User: What is the target, and where does the antibody sit?

Model: It is a bacterial DNA-binding protein of the MmcQ/YjbR family. The site consists mostly of loops rich in aromatic residues and lysines. Nothing here is measured: structures and effects on binding are all computed.

User: Here is the target: MKKNDLIEYIRTNYGSAPDYPWIKYPDYAVFRHRGNAKWFAIIMSVSADKIGAGDAEKVVDIVNVKAAPEMVGSLRLKDGIYPAYHMNKEHWVTIILDAEFSSEELKSLIDDSYRLTW

And the starting Fv: VH: EVQLVQSGAEVKKPGESLKISCKGSGYTLVLPVDGWVRQMPGKGLEWMGDINLEDGRITYSEKFKVQVTISADKSISTAYLQWSSLKASDTAMYYCARSVVKLSEDDDDYSEYWGQGTLVTVSS VL: DIVMTQTPLSLSVTPGQPASISCRSSQSPVHSNGIIWLHWYLQKPGQSPQLLIYKLSNRASGVPDRFSGSGSGTDFTLKISRVEAEDVGVYYCSQETQDLVTFGQGTKVEIK

Co-folded model of the target and the binder:
Amino acid sequence: MKKNDLIEYIRTNYGSAPDYPWIKYPDYAVFRHRGNAKWFAIIMSVSADKIGAGDAEKVVDIVNVKAAPEMVGSLRLKDGIYPAYHMNKEHWVTIILDAEFSSEELKSLIDDSYRLTW
Amino acid sequence: EVQLVQSGAEVKKPGESLKISCKGSGYTLVLPVDGWVRQMPGKGLEWMGDINLEDGRITYSEKFKVQVTISADKSISTAYLQWSSLKASDTAMYYCARSVVKLSEDDDDYSEYWGQGTLVTVSS
Amino acid sequence: DIVMTQTPLSLSVTPGQPASISCRSSQSPVHSNGIIWLHWYLQKPGQSPQLLIYKLSNRASGVPDRFSGSGSGTDFTLKISRVEAEDVGVYYCSQETQDLVTFGQGTKVEIK
């Protein structure tokens, strides 16, 4: 699932429009619960070497999601899931947004993050 | 508390080199971007460029692209602005400005911090 | 490069009265994500600039609600509903599109 498809999916299924809190990172999007404003997904574009997914010349789209602490270790063993970028690595994971990562698994992980941040 | 502390005022002669600094403190788990802004005496603000302290990506204003070098040392949260050969027209106040966003599950708003300025005087 | 043009360049205001500063951009500062990356700063006498308004209309932390930003297209406005003595200084608009930043010339606000 690509970045723009994910943005629309979250807007439609969770009623959460993206917020852009970083002036210097105008494409970085934060998705919040409407009730408590907690973050449940953060979309970024980063150099692939920053997450261990390639070299510095390749830019990749990612999403950070919260995961159960007991599942973080096993999730990071899956292709396309990495230690959280700029988030607490005990509670968050980074998922690559490309055509190869399962859309069904991505939606499930987004739903888990939504429930964990309730 | 987030603080940006710039290096002290400089009095230089034309042709000399100079490197001024901007050190940040009081933040963690952030995406800091340091921007440099010139203010000539009695004039307005001019953006010179910025550097992402996390990945070292630099963007220059076209006006300043060949006049200065922007760099950083991430390990000490410090950004630098450097001239290889100063001119009298470089006499100005130089500000660093740093956008700092705390990436956490709590709702922290955008924050932008400015250093106190470094006055650079270039005269014979 | 986007040119930012402020009017007026100087403004003398009686305390308690409203003030309005206009900023016109040579092209729209709307990013491809639909956000208008237009900001307002205040530089008080002898101080560093400080952010007042970001992304068109959002007040920065600690900024009083007498400050408001608005606009569309290429025309933007900063309003101060009741000017106070502490509001003296030079106001700048700025835009940030594709990591390039430009400032307006500044508007000096004084109390008369």
């Amino acid at each position: 699932m690509k970045k723009n498809d994910l943005i629309e999916y979250i807007r439609t299924n969770y009623g959460s429009a993206p917020d852009y809190p970083w002036i210097k990172y105008p494409d970085y999007a934060v998705f919040r619960h409407r009730g408590n404003a907690k973050w449940f997904a953060i979309i970024m574009s980063v150099s692939a070497d920053k997450i261990g997914a390639g070299d510095a010349e390749k830019v990749v789209d990612i999403v950070n999601v919260k995961a159960a602490p007991e599942m973080v270790g096993s999730l990071r063993l899956k292709d396309g899931i990495y230690p959280a970028y700029h988030m607490n690595k005990e509670h968050w994971v980074t998922i690559i947004l490309d055509a190869e990562f399962s859309s069904e698994e991505l939606k499930s992980l987004i739903d888990d993050s939504y429930r964990l941040t309730w | 508390e987030v603080q940006l502390v710039q290096s002290g005022a400089e009095v230089k002669k034309p042709g000399e080199s100079l490197k001024i600094s901007c050190k940040g403190s009081g933040y963690t788990l952030v995406l800091p971007v340091d921007g440099w802004v010139r203010q000539m005496p009695g004039k307005g603000l001019e953006w010179m460029g910025d550097i992402n302290l996390e990945d070292g990506r630099i963007t220059y204003s076209e006006k300043f692209k060949v006049q200065v070098t922007i760099s950083a040392d991430k390990s000490i949260s410090t950004a630098y602005l450097q001239w290889s050969s100063l001119k009298a027209s470089d006499t100005a106040m130089y500000y660093c400005a740093r956008s700092v966003v705390k990436l956490s599950e709590d709702d922290d708003d955008y924050s932008e911090y400015w250093g106190q300025g470094t006055l650079v005087t270039v005269s014979s | 490069d986007i040119v930012m043009t402020q009017t007026p360049l100087s403004l003398s205001v009686t305390p308690g009265q409203p003030a309005s500063i206009s900023c016109r951009s040579s092209q729209s500062p709307v990013h491809s994500n639909g956000i208008i990356w237009l900001h307002w700063y205040l530089q008080k006498p002898g101080q560093s600039p400080q952010l007042l308004i970001y992304k068109l209309s959002n007040r920065a932390s600690g900024v009083p609600d007498r400050f408001s930003g608005s606009g569309s297209g290429t025309d933007f406005t900063l309003k101060i509903s009741r000017v106070e003595a502490e509001d003296v200084g030079v106001y700048y608009c700025s835009q940030e599109t594709q990591d390039l930043v430009t400032f307006g010339q500044g508007t000096k606000v004084e109390i008369k």

How do they meet?

Model: Numbering is sequential along each chain, rather than by an antibody scheme. Binder residues carry VH or VL; all others are the target's. VH Leu31 rests against Tyr25, Tyr28 and His86, and VH Leu103 against Trp22, Trp39, His86 and Met87. VH Asp50 and VL Glu96 form salt bridges with Lys24.

User: What does VH p.Glu105Asp / VL p.Lys55Met do?

Model: This variant is expected to be a weaker binder than the start, which remains the incumbent. Originally, VH Glu105 pairs with Lys66, while VL Lys55 pairs with Asp19 and hydrogen-bonds to Tyr20's backbone. Shortening the acid and removing the positive charge may disrupt these links, but no reliable pose emerges.

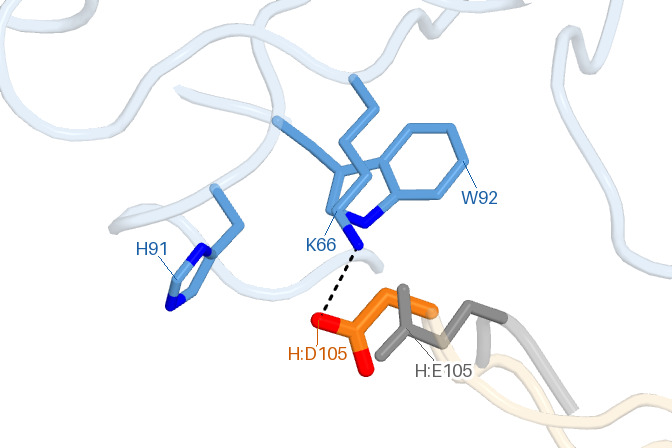
VH p.Glu105Asp with Lys66, His91 and Trp92, showing the old side chain gray, the new orange and target residues blue. Each close-up shows one of several predicted models, with close polar atoms joined by dashes; some don't hold up in repeat predictions, and the text doesn't count them.

User: And VH p.Glu105Ile / VL p.His39Gln?

Model: Predicted binding is about unchanged, so the incumbent stays. VH Ile105 trades the Lys66 salt bridge for packing against Trp39 and Trp92, which may compensate. VL Gln39 only grazes Ile23, where histidine packed.

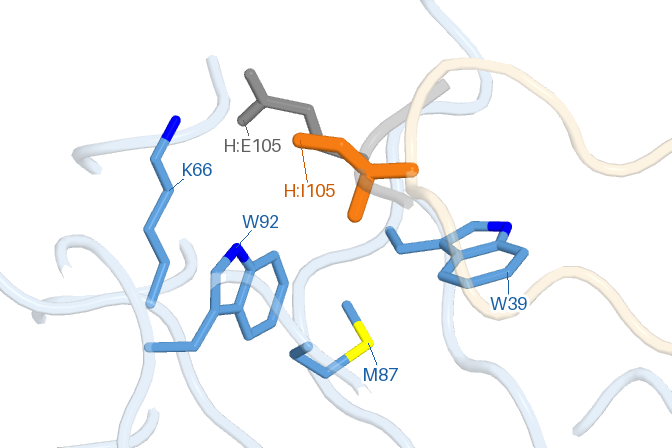
VH p.Glu105Ile with Trp39, Lys66, Met87 and Trp92.

User: What about VH p.Leu29Asp / VL p.His31Tyr?

Model: Expected to be a stronger binder, it becomes the incumbent. VH Leu29 hardly reached His86; aspartate packs there and forms a salt bridge with Lys89. VL Tyr31 lies against Ile23, whereas histidine met Pro26. The pose shifts, adding backbone hydrogen bonds. The new charge pair plausibly helps, though neither replacement is tested alone.

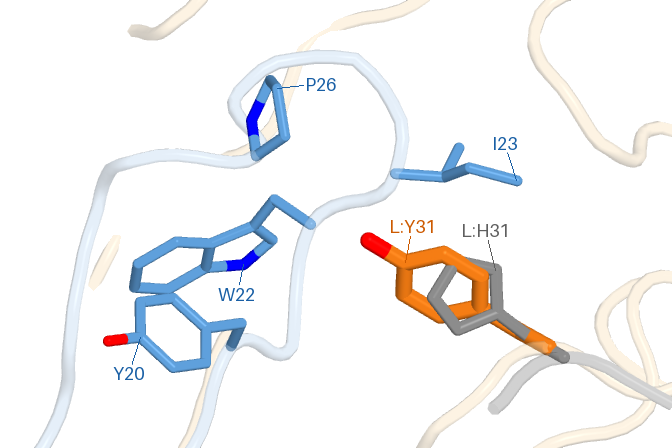
VL p.His31Tyr with Ile23 and Pro26, the old binder overlaid on the new pose.

User: VH p.Glu105Leu / VL p.Asp99Gln?

Model: A far weaker binder is expected. In the incumbent, VH Glu105 pairs with Lys66 and VL Asp99 with Lys24. Neutral side chains cannot keep those salt bridges, a possible cause, although the variant's placement is uncertain.

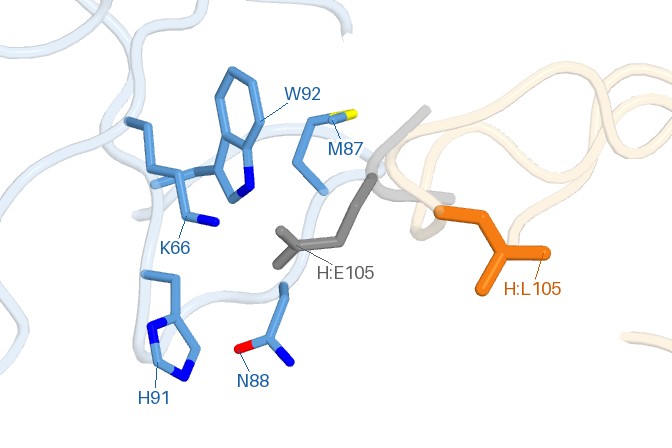
VH p.Glu105Leu with Lys66, His91 and Trp92.

User: How does VH p.Glu54His / VL p.Thr97Tyr fare?

Model: It too is expected to be a much weaker binder. VH Glu54 lies against Tyr25 and Tyr85, hydrogen-bonding to the latter, while VL Thr97 brushes Ile23. Histidine may lose that bond and tyrosine may crowd the interface, but there is no dependable structure to check.

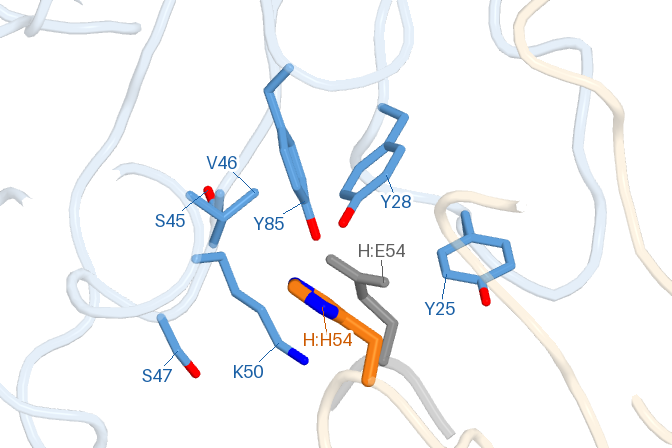
VH p.Glu54His with Tyr25, Tyr28 and Tyr85, the variant overlaid on the earlier pose.

User: And VH p.Val33Lys / p.Asp106Ser?

Model: The prediction is a far weaker binder. VH Val33 packs against Lys24 and Tyr25, and VH Asp106 against Lys38. The new contacts are unresolved, but adding positive charge and removing negative charge beside lysines is probably unfavorable.

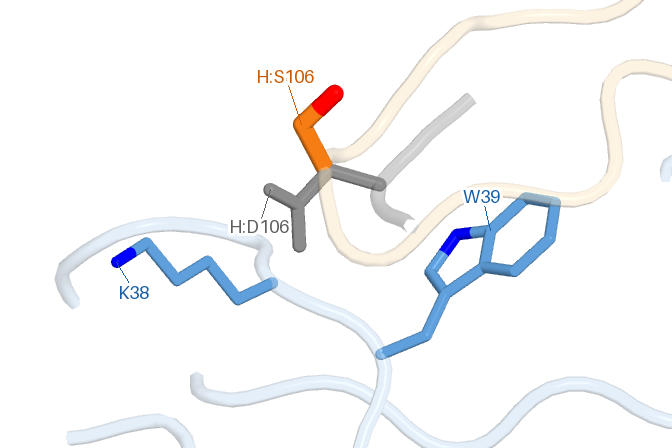
VH p.Asp106Ser with Lys38 and Trp39.

User: What of VH p.Glu105Ser / p.Asp107Pro?

Model: This is expected to be a weaker binder. Serine cannot retain the Lys66 salt bridge, and proline may constrain the loop where VH Asp107 skimmed Trp39. Without a trustworthy pose, both remain conjectures.

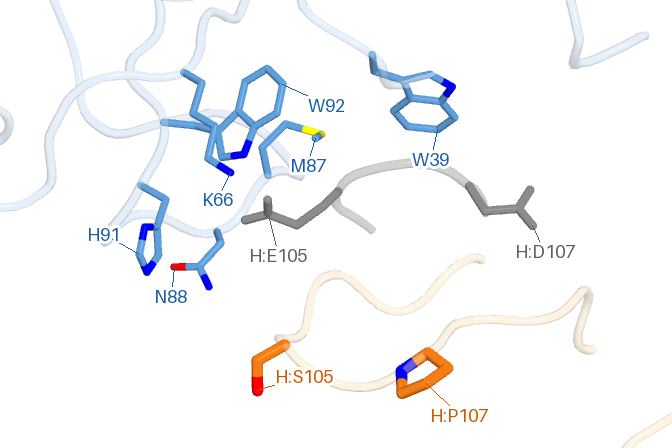
VH p.Glu105Ser / p.Asp107Pro with Trp39, Lys66 and Trp92, the variant overlaid on the earlier pose.

User: VH p.Asp107Ser / VL p.Leu100Ser?

Model: A stronger binder is expected, and both replacements carry forward. Their own contacts explain little: VH Ser107 grazes Trp39 as aspartate did, and VL Ser100 just reaches Lys24, where leucine had no stable contact. The benefit may be indirect. VH Glu105 gains hydrogen bonds to His91 and Trp92, and VL Thr97 gains a backbone hydrogen bond to Lys24, although VL Asp99 loses its links to that lysine.

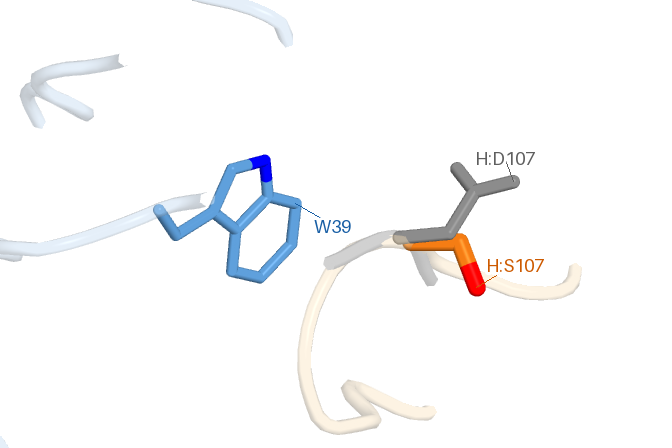
VH p.Asp107Ser with Trp39.

User: What happens with VH p.Leu31Lys / p.Glu105Asn?

Model: Against the new incumbent, it is expected to be a far weaker binder. Lysine would put charge where leucine fits among Tyr25, Tyr28 and His86. Asparagine could still hydrogen-bond but lacks the charge for Lys66. Either might hurt; the pose is too uncertain to tell.

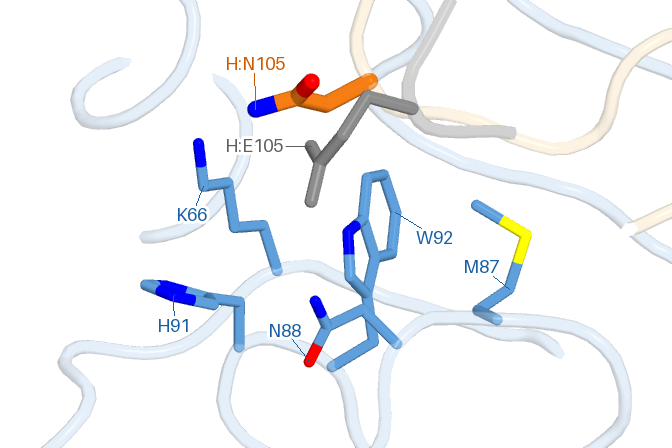
VH p.Glu105Asn with Lys66, His91 and Trp92.

User: And VH p.Leu31Val / p.Glu105Tyr?

Model: Again, a much weaker binder is predicted. VH Val31 keeps Tyr25 and Tyr28 but exchanges His86 for Trp22. VH Tyr105 gives up Lys66, His91 and Trp92, scarcely reaching Lys38. The binder shifts, and VH Pro32 and VH Val33 lose their hold on Tyr25, probably adding to the cost.

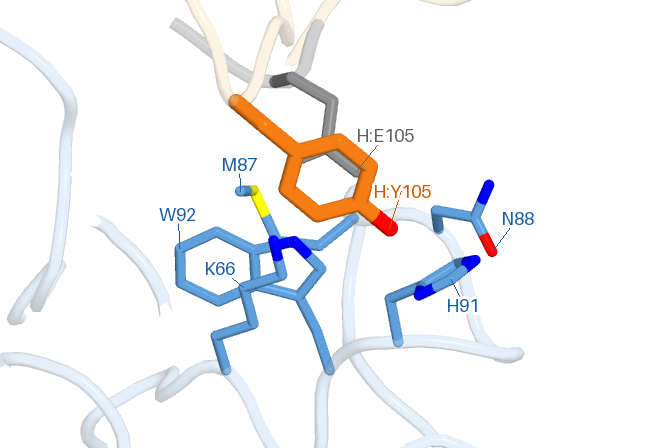
VH p.Glu105Tyr with Lys66, His91 and Trp92.

User: How about VH p.Asp29Gly / p.Asp108Asn?

Model: That variant is expected to be a weaker binder. VH Asp29 only brushes His86 in the incumbent, while VH Asp108 packs against and hydrogen-bonds to Trp22. Neither new residue holds a lasting contact, and the pose moves. Aspartate may be the better partner for the indole NH, or glycine may loosen its loop.

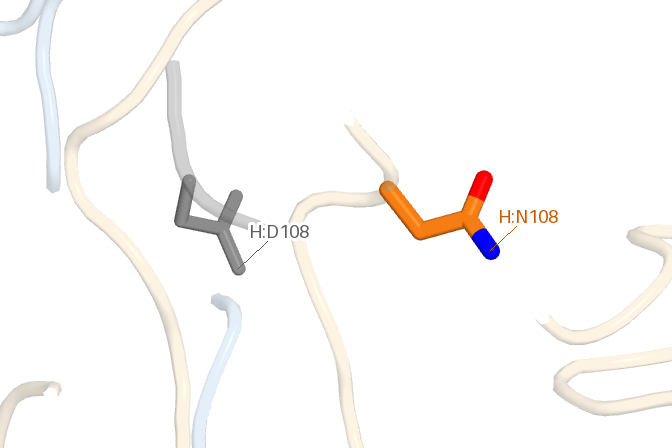
VH p.Asp108Asn, the old binder overlaid on the new pose, with no target residue close enough to draw.

User: VH p.Pro32Ala / p.Glu105Asp?

Model: It is expected to be a stronger binder and takes over as incumbent. VH Ala32 preserves proline's backbone hydrogen bond to Tyr25. VH Asp105 keeps the His91 and Trp92 hydrogen bonds without the Lys66 salt bridge. Elsewhere, VH Glu54 gains a hydrogen bond to Tyr28 and VL Trp37 packs against Trp22, which may explain the gain. The same aspartate appeared in the first variant, so the accompanying replacement or the background seems to matter.

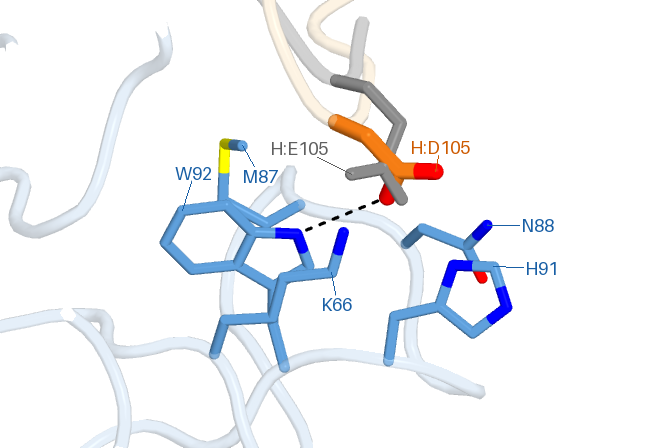
VH p.Glu105Asp with Lys66, His91 and Trp92.

User: What does VH p.Asn52Ser / p.Ser107Thr give?

Model: A weaker binder is expected. VH Ser52 still packs against Tyr25 and now hydrogen-bonds to it, but lacks asparagine's bond to the Lys24 backbone. VH Thr107, like serine, skims Trp39. VH Asp105 exchanges its His91 bond for a Lys66 salt bridge. The lost bonds may outweigh the new ones.

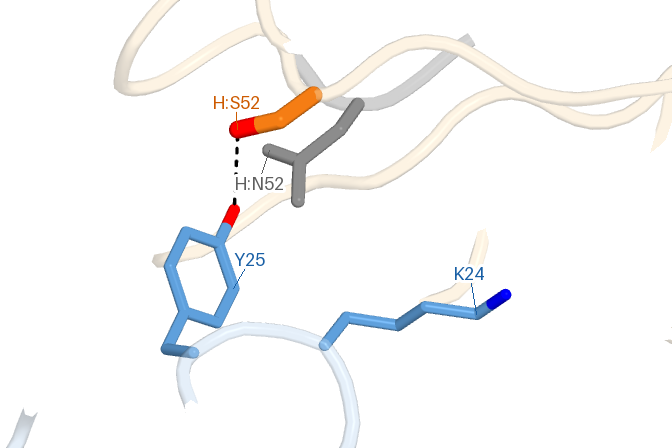
VH p.Asn52Ser with Lys24 and Tyr25.

User: And VH p.Asp105Tyr / VL p.Tyr31Arg?

Model: This is expected to be a far weaker binder. VH Tyr105 lies against Lys38 and Trp92, forfeiting the hydrogen bonds to His91 and Trp92. VL Arg31 hardly meets Ile23, whose nonpolar side chain probably suits tyrosine's ring better.

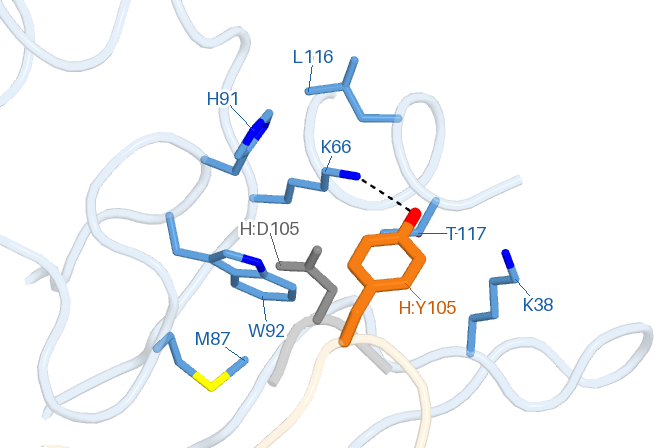
VH p.Asp105Tyr with Lys38, His91 and Trp92.

User: Which design comes out best?

Model: The one carrying VH p.Leu29Asp / p.Pro32Ala / p.Glu105Asp / p.Asp107Ser and VL p.His31Tyr / p.Leu100Ser. It is expected to be a far stronger binder than the start, and its interface is confidently modelled.

Its sequence is: VH: EVQLVQSGAEVKKPGESLKISCKGSGYTDVLAVDGWVRQMPGKGLEWMGDINLEDGRITYSEKFKVQVTISADKSISTAYLQWSSLKASDTAMYYCARSVVKLSDDSDDYSEYWGQGTLVTVSS VL: DIVMTQTPLSLSVTPGQPASISCRSSQSPVYSNGIIWLHWYLQKPGQSPQLLIYKLSNRASGVPDRFSGSGSGTDFTLKISRVEAEDVGVYYCSQETQDSVTFGQGTKVEIK

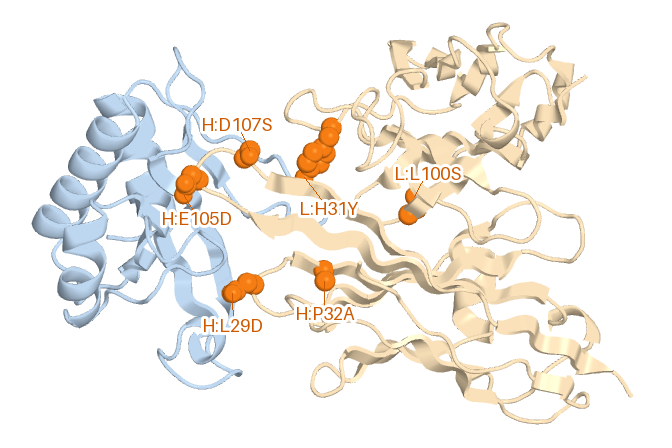
The final complex, with the target pale blue, the binder pale orange and side chains differing from the start as orange spheres.

User: So what does this target want from a binder?

Model: The predictions favor nonpolar side chains against its aromatic loops: VH Leu31 at Tyr25 and Tyr28, VH Leu103 at Trp22 and Trp39, and the rings of VL Tyr31 and VL Trp37 at Ile23. Around them, they favor acids: VH Asp29 for Lys89, VH Asp50 for Lys24, VH Glu54 for Tyr28 and Tyr85, VH Asp105 for His91 and Trp92, and VH Asp108 for Trp22. VH Asn52 supplies an amide for the Lys24 backbone.

They argue against positive charge at VH 31, VH 33 or VL 31, and against tyrosine at VH 105, although isoleucine there appears tolerated. Because the replacements come in pairs, each single-position preference remains an inference.